# Mutating a minibinder against rhamnulokinase

The target was rhamnulokinase.

Target sequence: MRAWGDPDLGELLLAAARVPALRSVVDAGDAGFLAPGRMPERIAEACRASGQPVPETPAEVTRCILDSLALAHRAAVGEAQRLAGHPVDVVHVVGGGTRNALLCQLTADACGLPVVAGPTEAAALGNVLVQARAHGLVGDLAGMRRLVARTQSLTRYEPRGDPARWQGGAARLAHR

Starting binder: SALERILSLIRNGGPGEVVIDYVDDFSYEDARELAADPDIEVVESNGNLYFIHDGRVYVAMVPSRLDQ

Modelled complex:
């Protein structure tokens, strides 16, 4: 995640944004992707095994990774909604993931929900909120969010496109 | 610490919100401390940890090696 701020990575992400969405997807949680090393080859093997186009360029590999991570986020949000027992209206992404604008946008698209990215340092948010409580500045949830917005950079991503595309992507992973 | 971060996010979340965070420095001992809190339910599902408080959910996702 921290590598997403690298300037060379920035040009790669721009190129990945031009690759067609959901061209190929892999299961980000698969045990074959937990070990380091040879990741483009492992992705290629998974794509061949599932009859999906094999990513050949760095941009195509990157797009495959980001679409796959967005699907993993979609699955996690669905599970969270099930566990909470009520609908989810907004997804917050914190930590290192906030630096990857394409991933945040794809997450919104995959979930069919707005994504609010930030703060990059979630511990800093916690410390600000604890200090605000200690000084009697916290009145309600809206007040806390206004405090965060004034002290932290937050970016909102609205879902785009047809959610059915992401249902199709998820179905490709379910046949594994 | 990751524990302090997770507790702050859970306590300050609102209904209908989910927080996604990748936590690579989060230990089993940290999860046990959160699970000992009577106000927090902890569920492990498909390699992720879900922390549930008053209908709010924080998701600690396991980092994938896909982006290496």
């Amino acid at each position: 995640m921290r590598a997403w701020g690298d300037p060379d990575l920035g040009e790669l992400l721009l190129a990945a944004a031009r690759v067609p969405a959901l061209r190929s997807v892999v299961d980000a949680g698969d045990a074959g992707f937990l070990a380091p090393g040879r990741m483009p080859e492992r992705i290629a093997e998974a794509c061949r095994a599932s009859g999906q186009p094999v990513p050949e360029t760095p941009a195509e590999v990157t797009r495959c990774i980001l679409d796959s991570l967005a699907l993993a986020h979609r699955a996690a949000v669905g599970e969270a909604q099930r566990l909470a027992g009520h609908p989810v209206d907004v997804v917050h992404v914190v930590g290192g993931g906030t630096r990857n604008a394409l991933l945040c946008q794809l997450t919104a698209d995959a979930c069919g929900l707005p994504v609010v990215a930030g703060p990059t340092e979630a511990a800093a948010l916690g410390n600000v909120l604890v200090q605000a409580r200690a000084h009697g500045l916290v009145g309600d949830l809206a007040g806390m969010r206004r405090l965060v917005a004034r002290t932290q950079s937050l970016t909102r991503y609205e879902p785009r496109g047809d959610p059915a595309r992401w249902q199709g992507g998820a179905a490709r992973l379910a046949h594994r | 610490s990751a524990l302090e971060r997770i507790l702050s996010l859970i306590r300050n979340g609102g209904p209908g919100e989910v927080v996604i965070d990748y936590v690579d420095d989060f230990s089993y001992e940290d999860a046990r401390e959160l699970a000992a809190d009577p106000d927090i339910e902890v569920v492990e599902s498909n390699g992720n940890l879900y922390f549930i408080h008053d209908g709010r959910v924080y998701v600690a996702m396991v980092p994938s090696r896909l982006d290496q």

Every structure and outcome here was predicted by computation, and none was measured experimentally.

## Round 1

The first round combined p.Glu17Asp, p.Tyr22Glu and p.Val59Leu. The binder's Glu17, on strand 1, had touched target Val90 and formed a salt bridge with Arg145. Its loop residue Tyr22 hydrogen-bonded to target His73, while its Val59 grazed target Ala76 and Ala80.

According to the structural model, the set decreased binding, and it was dropped. Asp17 kept the salt bridge and Leu59 reached target Ala76, but Glu22 lost the hydrogen bond, one plausible cost among the three changes.

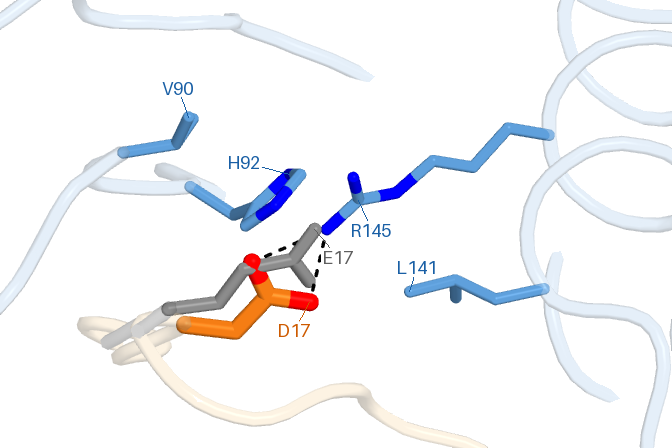
The p.Glu17Asp site, with the old side chain in gray, the new one in orange, and target Val90, His92, Leu141 and Arg145 in blue. In every panel, a dashed line is a polar contact in that particular model; only those that persist from model to model count as bonds in the text.

## Round 2

Next came p.Ile20Phe, p.Tyr50Phe and p.Val59Pro. Binder Ile20 had rested against target His73 and Val91, its backbone paired with His92 and Val94. Binder Tyr50 lay across a target helix at Ala76, Glu79, Ala80 and Leu83, which binder Val59 only brushed.

Against the running best, this trio likely lost on binding. No reliable pose emerged, so contacts could not explain why, although proline lacks a backbone NH and may have disrupted strand 4.

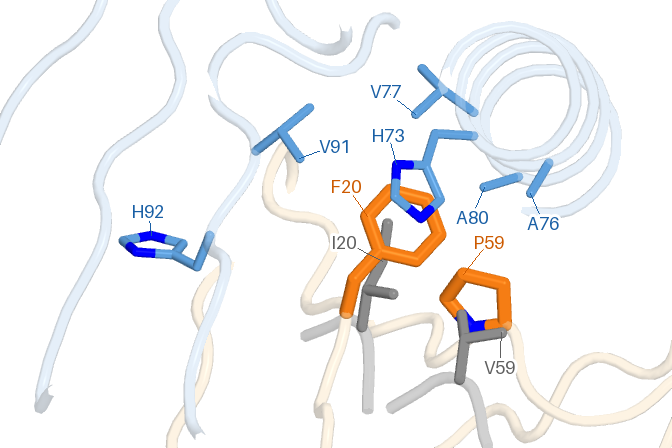
Mutations p.Ile20Phe and p.Val59Pro with target His73, Ala76, Ala80 and Val91.

## Round 3

The mutation p.Gly14Arg replaced a loop glycine that had scarcely reached target Leu141 and Arg145.

Carrying it, the binder was improved in predicted binding and became the running best. Arg14 formed a salt bridge with target Asp89, which apparently outweighed having the target's positively charged Arg145 nearby.

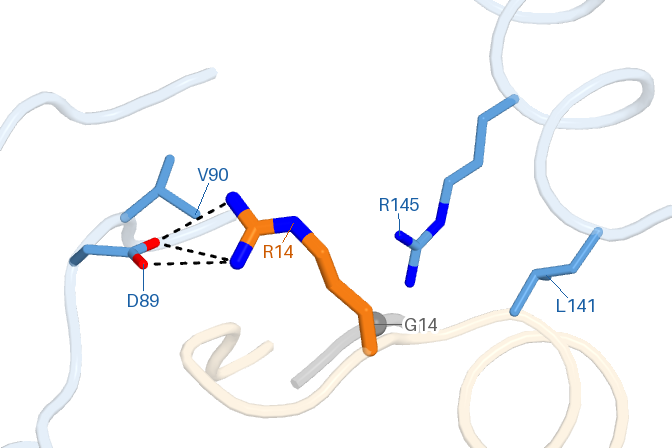
Mutation p.Gly14Arg with target Asp89, Val90, Leu141 and Arg145.

## Round 4

This round joined p.Gly13Tyr, p.Glu17Lys and p.Ile20Met. Gly13 had skimmed target Leu141, Glu17 engaged target Val90, His92 and Arg145, and Ile20 sat against target His73 and Val91.

The prediction: a far worse binder. The pose shifted, Lys17 lost the salt bridge, and binder Tyr50 and Met61 lost part of their hold on the target helix. Met20 preserved its contacts, and Tyr13 hardly met the target. Charge reversal near target Arg145 was a reasonable suspect, but was not isolated.

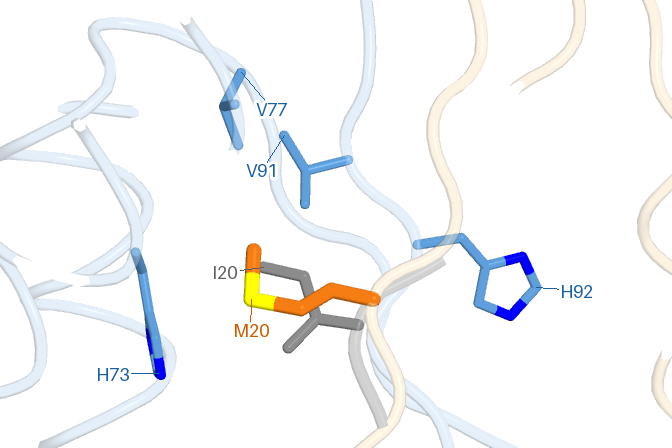
Mutation p.Ile20Met with target His73, Val77, Val91 and His92.

## Round 5

On strand 4, p.Val57Thr altered a valine that had contacted target Ala80 and Ala84.

With the running best as the baseline, predicted affinity stayed about level, and valine was retained. Thr57 touched only Ala80, while binder Ile52 picked up target Ala84. Threonine is close to valine in size and branching, which probably made it tolerable.

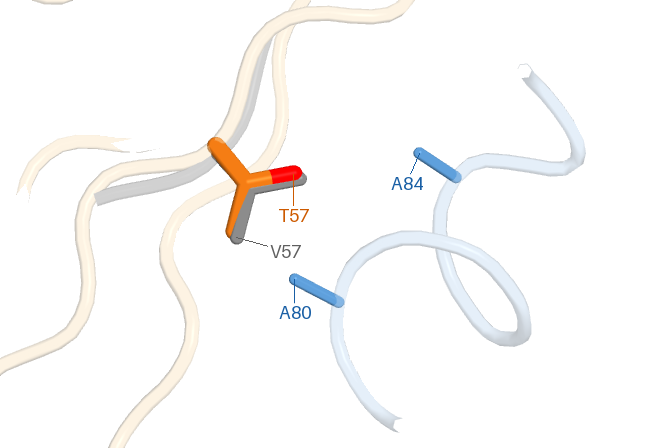
Mutation p.Val57Thr with target Ala80 and Ala84.

## Round 6

In the binder's C-terminal tail, p.Asp67Ala replaced an aspartate that had leaned on target Trp4.

The model indicated increased binding, and the mutation was carried forward. Ala67 made a backbone hydrogen bond to target Trp4 and touched Leu69. Elsewhere, binder Val62 gained target Leu34, although binder Ile20 lost target Val91. A small, uncharged side chain likely suited these hydrophobic neighbours better than a carboxylate.

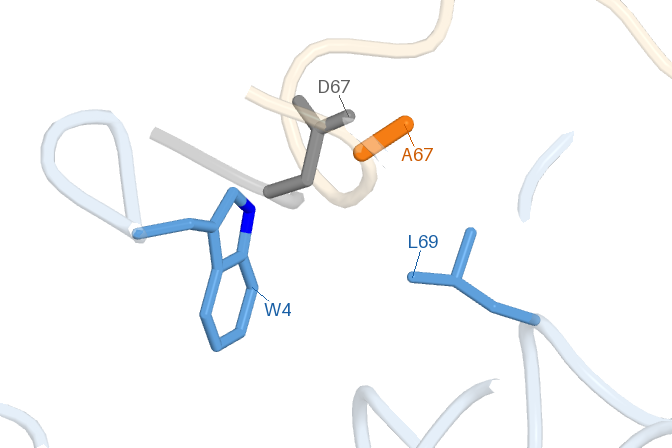
Mutation p.Asp67Ala with target Trp4 and Leu69.

## Round 7

On the binder's strand 2, p.Val43Ile enlarged a residue that had touched target Leu83.

It likely tied with the running best on binding and was not kept. The isoleucine met the same leucine, so the extra carbon seemed to add little. Binder Arg5 and Leu9 lost their contacts with target Ala122 and Leu125 without evident cost.

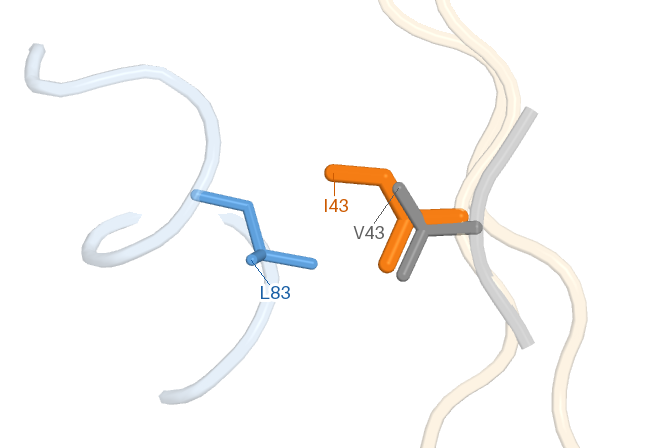
Mutation p.Val43Ile with target Leu83.

## Round 8

The mutations were p.Ser8Glu, p.Tyr22Phe and p.Val62Asn. Ser8, in helix 1, had grazed target Leu129, Tyr22 lay against and hydrogen-bonded to target His73, and Val62 touched target Leu34.

With these changes, the binder was greatly impaired in predicted binding. Phe22 contacted target His73, Val93, Gly97 and Leu103 and paired its backbone with Val94, but had no hydroxyl for His73. Asn62 nearly let go of target Leu34, and Glu8 found no lasting partner. The lost hydrogen bond or the lost hydrophobic contact may have mattered more than the new packing.

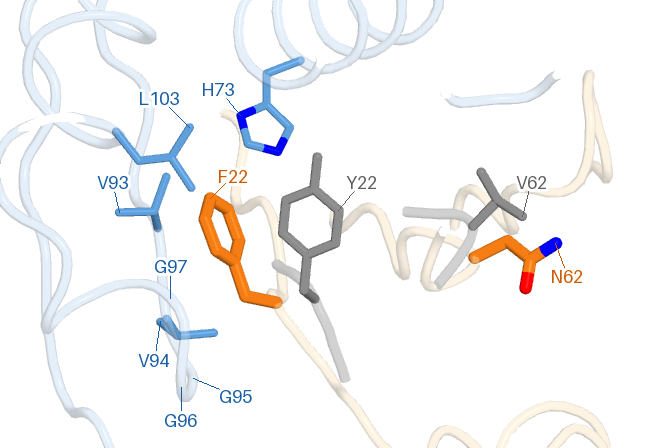
Mutations p.Tyr22Phe and p.Val62Asn with target His73, Val93, Gly97 and Leu103, the old binder overlaid on the new pose.

## Round 9

Here p.Val57Trp replaced a valine that by then touched only target Ala80.

The computed result: a much worse binder. Trp57 reached target Ala84 as well, but binder Val18, Met61 and Val62 lost target Ala80, Ala76 and Leu34, respectively. Since threonine had been tolerated, bulk was the likely problem, with the indole disturbing the fit against the helix.

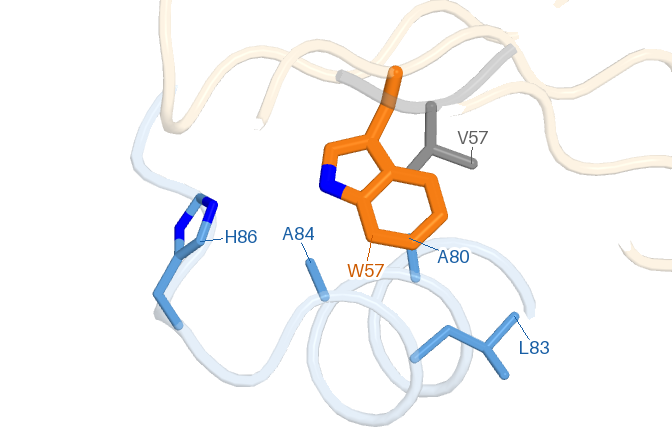
Mutation p.Val57Trp with target Ala80, Leu83, Ala84 and His86.

## Round 10

This round brought p.Asn12Arg, p.Ala60Ile and p.Ser64Thr. Asn12 had touched target Met144, Ala60 had no persistent contact, and Ser64 rested on target Ala28 and hydrogen-bonded to its backbone.

Relative to the running best, the set raised predicted affinity, and all three were kept. Thr64 preserved the serine's interactions, while neither Arg12 nor Ile60 steadily engaged the target. The contacts did not explain the gain, and no single mutation could be credited.

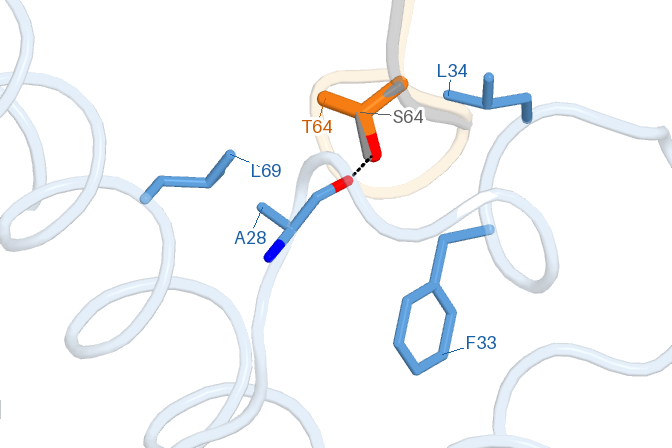
Mutation p.Ser64Thr with target Ala28, Phe33, Leu34 and Leu69.

## Round 11

In strand 1, p.Val18Asn replaced a valine that had nestled against target Ala80 and Val88, its backbone paired with Val90 and His92.

According to the model, binding decreased sharply. Asn18 lost target Ala80 and the backbone bond to Val90, and binder Arg14 lost its salt bridge. A polar amide in this hydrophobic spot probably loosened the strand pairing.

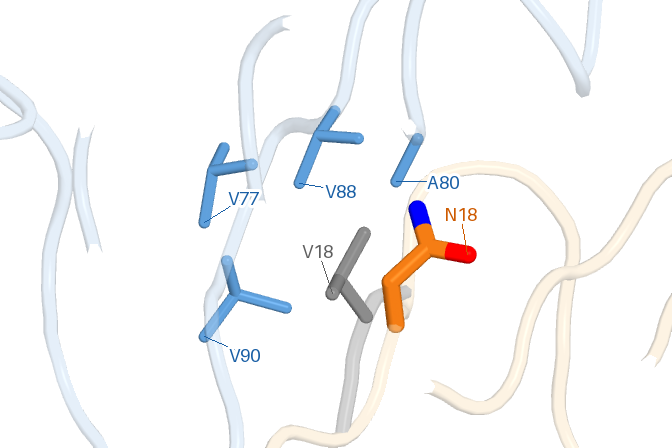
Mutation p.Val18Asn with target Val77, Ala80, Val88 and Val90.

## Round 12

Next were p.Gly55Leu, p.Val57Ala and p.Arg65Tyr. Gly55 had brushed target Ala84, and Val57 touched target Ala80. Binder Arg65 stretched over target Phe33, Leu34, Ala35, Pro36 and Met39, hydrogen-bonding to the backbones of Phe33 and Leu34.

Against the running best, the combination likely lost on binding. Leu55 gained target His86 and Ala57 still reached target Ala80, but Tyr65 gave up the packing against Phe33 and the bond to Leu34. Those losses may have contributed, though the three effects could not be separated.

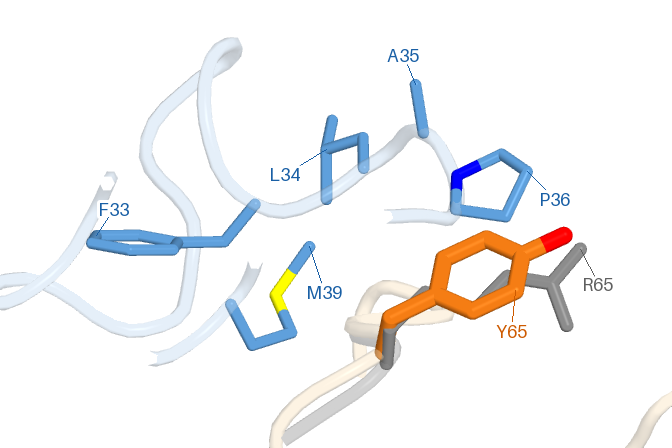
Mutation p.Arg65Tyr with target Phe33, Leu34, Ala35, Pro36 and Met39.

## Round 13

The round combined p.Glu17Asp, p.Tyr50Phe and p.Met61Pro. Glu17 had contacted target Val90 and His92, Tyr50 lay along the target helix, and Met61 covered that helix at Ala72, His73 and Ala76.

Carrying these, the binder was severely impaired in modelled binding. Phe50 kept the tyrosine's partners, but Pro61 made no stable contact, Asp17 lost target Val90, and the salt bridge from binder Arg14 disappeared. Removing methionine's long, flexible side chain was a plausible but unisolated cause.

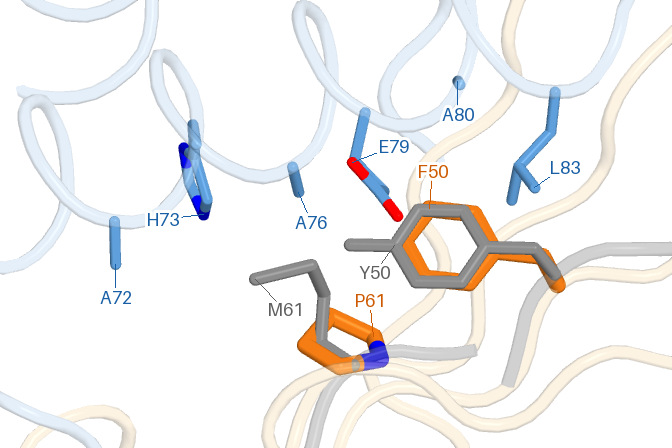
Mutations p.Tyr50Phe and p.Met61Pro with target Ala72, His73, Ala76, Glu79, Ala80 and Leu83.

## Round 14

The mutation p.Gly13Leu changed a loop glycine that had no consistent contact with the target.

The prediction: essentially no change in binding, so glycine stayed. Leu13 found no steady partner either, suggesting that this position lay outside the working interface.

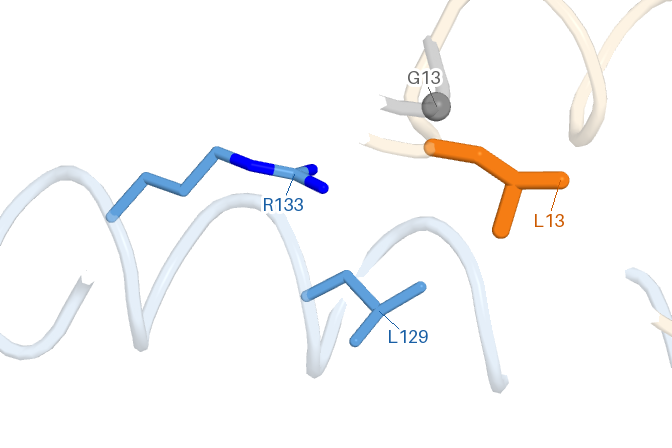
Mutation p.Gly13Leu with target Leu129 and Arg133, the old binder superposed on the new pose.

## Round 15

The mutation p.Val43Ile recurred on the updated running best, where binder Val43 still touched target Leu83.

Predicted affinity remained near baseline, and valine was again retained. Isoleucine made the same contact, supporting the inference that either branched hydrophobic side chain sufficed.

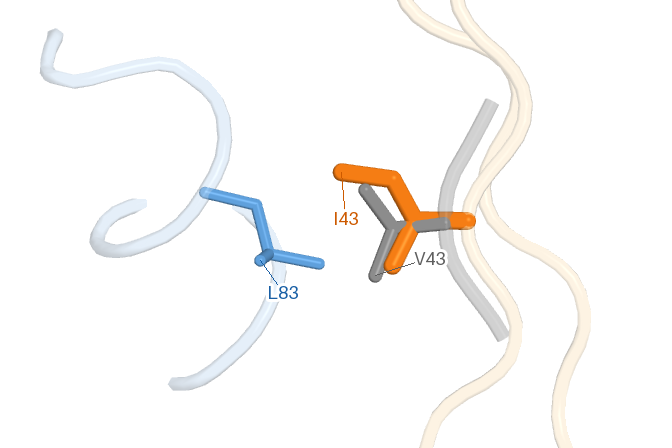
The p.Val43Ile site beside target Leu83.

## Round 16

In helix 2, p.Arg32Glu reversed the charge of a residue with no sustained target contact.

The model left binding about unaffected, and the mutation was not adopted. Glu32 also stayed clear of the target, presumably too distant for its charge to matter.

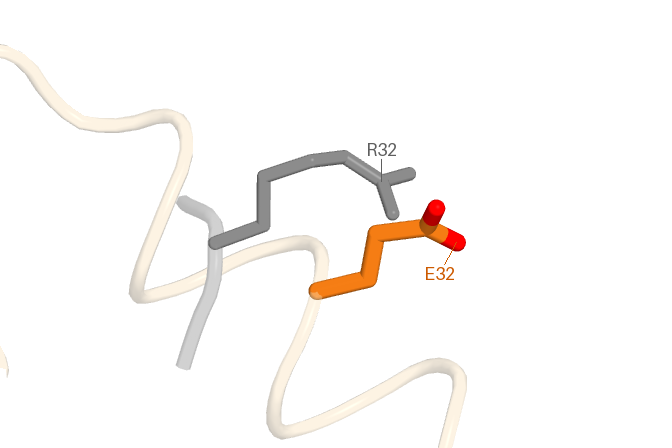
Mutation p.Arg32Glu, with no target residue near enough to draw.

## Round 17

On its own, p.Arg65Leu replaced the binder arginine that had spanned target Phe33 to Pro36 and Met39 and bonded to the Leu34 backbone.

Against the running best, it likely lost heavily on binding. Leu65 moved to target Val26, Ala28, Phe33, Ile43 and Ile65, largely the patch used by binder Leu66, and its backbone paired with target Ala28 instead of Phe33. Since tyrosine had also lost the Leu34 bond, arginine's long stem and hydrogen-bonding tip probably helped to position the tail.

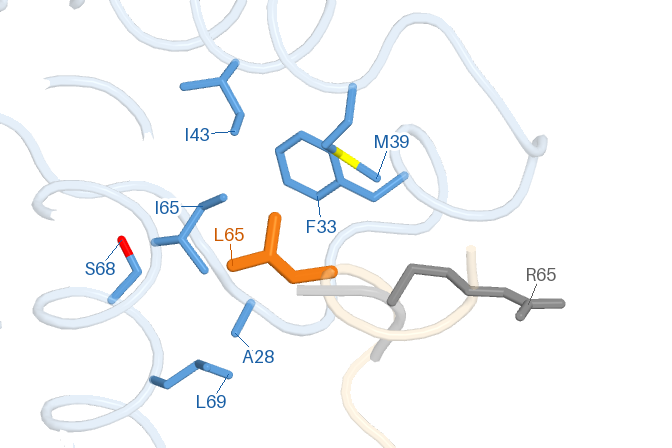
Mutation p.Arg65Leu with target Ala28, Phe33, Met39, Ile43 and Ile65, the old binder overlaid on the new pose.

## Round 18

This round combined p.Arg14Lys, p.Glu17Trp and p.Asp21Met. Arg14 had formed the salt bridge with target Asp89, Glu17 touched target Val90 and His92, and Asp21 touched target Val94.

With these mutations, the binder was strongly impaired in predicted binding. Trp17 and Met21 kept the same partners, but Lys14 disengaged, the pose shifted, and binder Ile20 lost its backbone bond to target Val94. Positive charge alone did not preserve the salt bridge here, although the other mutations may have displaced the strand.

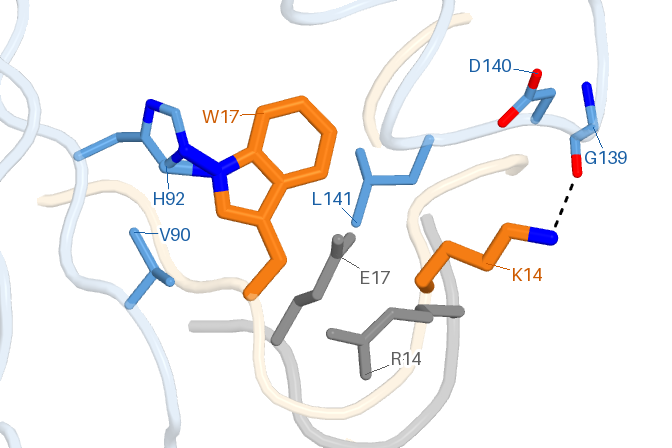
Mutations p.Glu17Trp and p.Arg14Lys with target Val90, His92 and Leu141, the old binder superposed on the new pose.

## The final design and what the target wants

The overall best was the round 10 design, carrying p.Asn12Arg, p.Gly14Arg, p.Ala60Ile, p.Ser64Thr and p.Asp67Ala. It was predicted to bind far better than the start, with a confidently modelled interface.

Final binder: SALERILSLIRRGRPGEVVIDYVDDFSYEDARELAADPDIEVVESNGNLYFIHDGRVYVIMVPTRLAQ

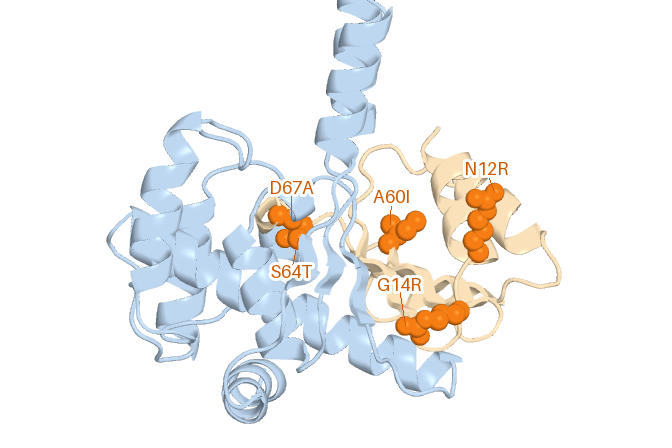
The whole final complex, with the target in pale blue, the binder in pale orange and side chains that differ from the start as orange spheres.

The predictions favored a binder that held three parts of the target. First, binder residues 16 to 20 paired through their backbone with the target's edge from Asp89 to Val94. This region favored hydrophobic valine at binder position 18 and arginine at 14 to reach target Asp89. Every design replacing binder Glu17, Ile20 or Tyr22 fared worse, though always alongside other mutations.

Second, the target helix from Ala72 to Ala84 was covered by a mostly hydrophobic binder surface: an aromatic ring at 50, Ile52, Met61, valine or isoleucine at 43, and a compact valine or threonine at 57. Binder Tyr22 added a hydrogen bond to target His73.

Third, the tail did best with arginine at 65 bonding to the backbone of target Leu34, leucine at 66 in the hydrophobic patch around target Phe33, and alanine rather than aspartate at 67 beside target Trp4 and Leu69. Serine or threonine at 64 supplied a hydroxyl for the backbone of target Ala28.

The predictions argued most directly against a polar amide at 18, a bulky ring at 57 and leucine at 65, and more tentatively against proline at 59 or 61. They favored preserving the strand pairing and the hydrogen bonds described here over adding hydrophobic contact at their expense.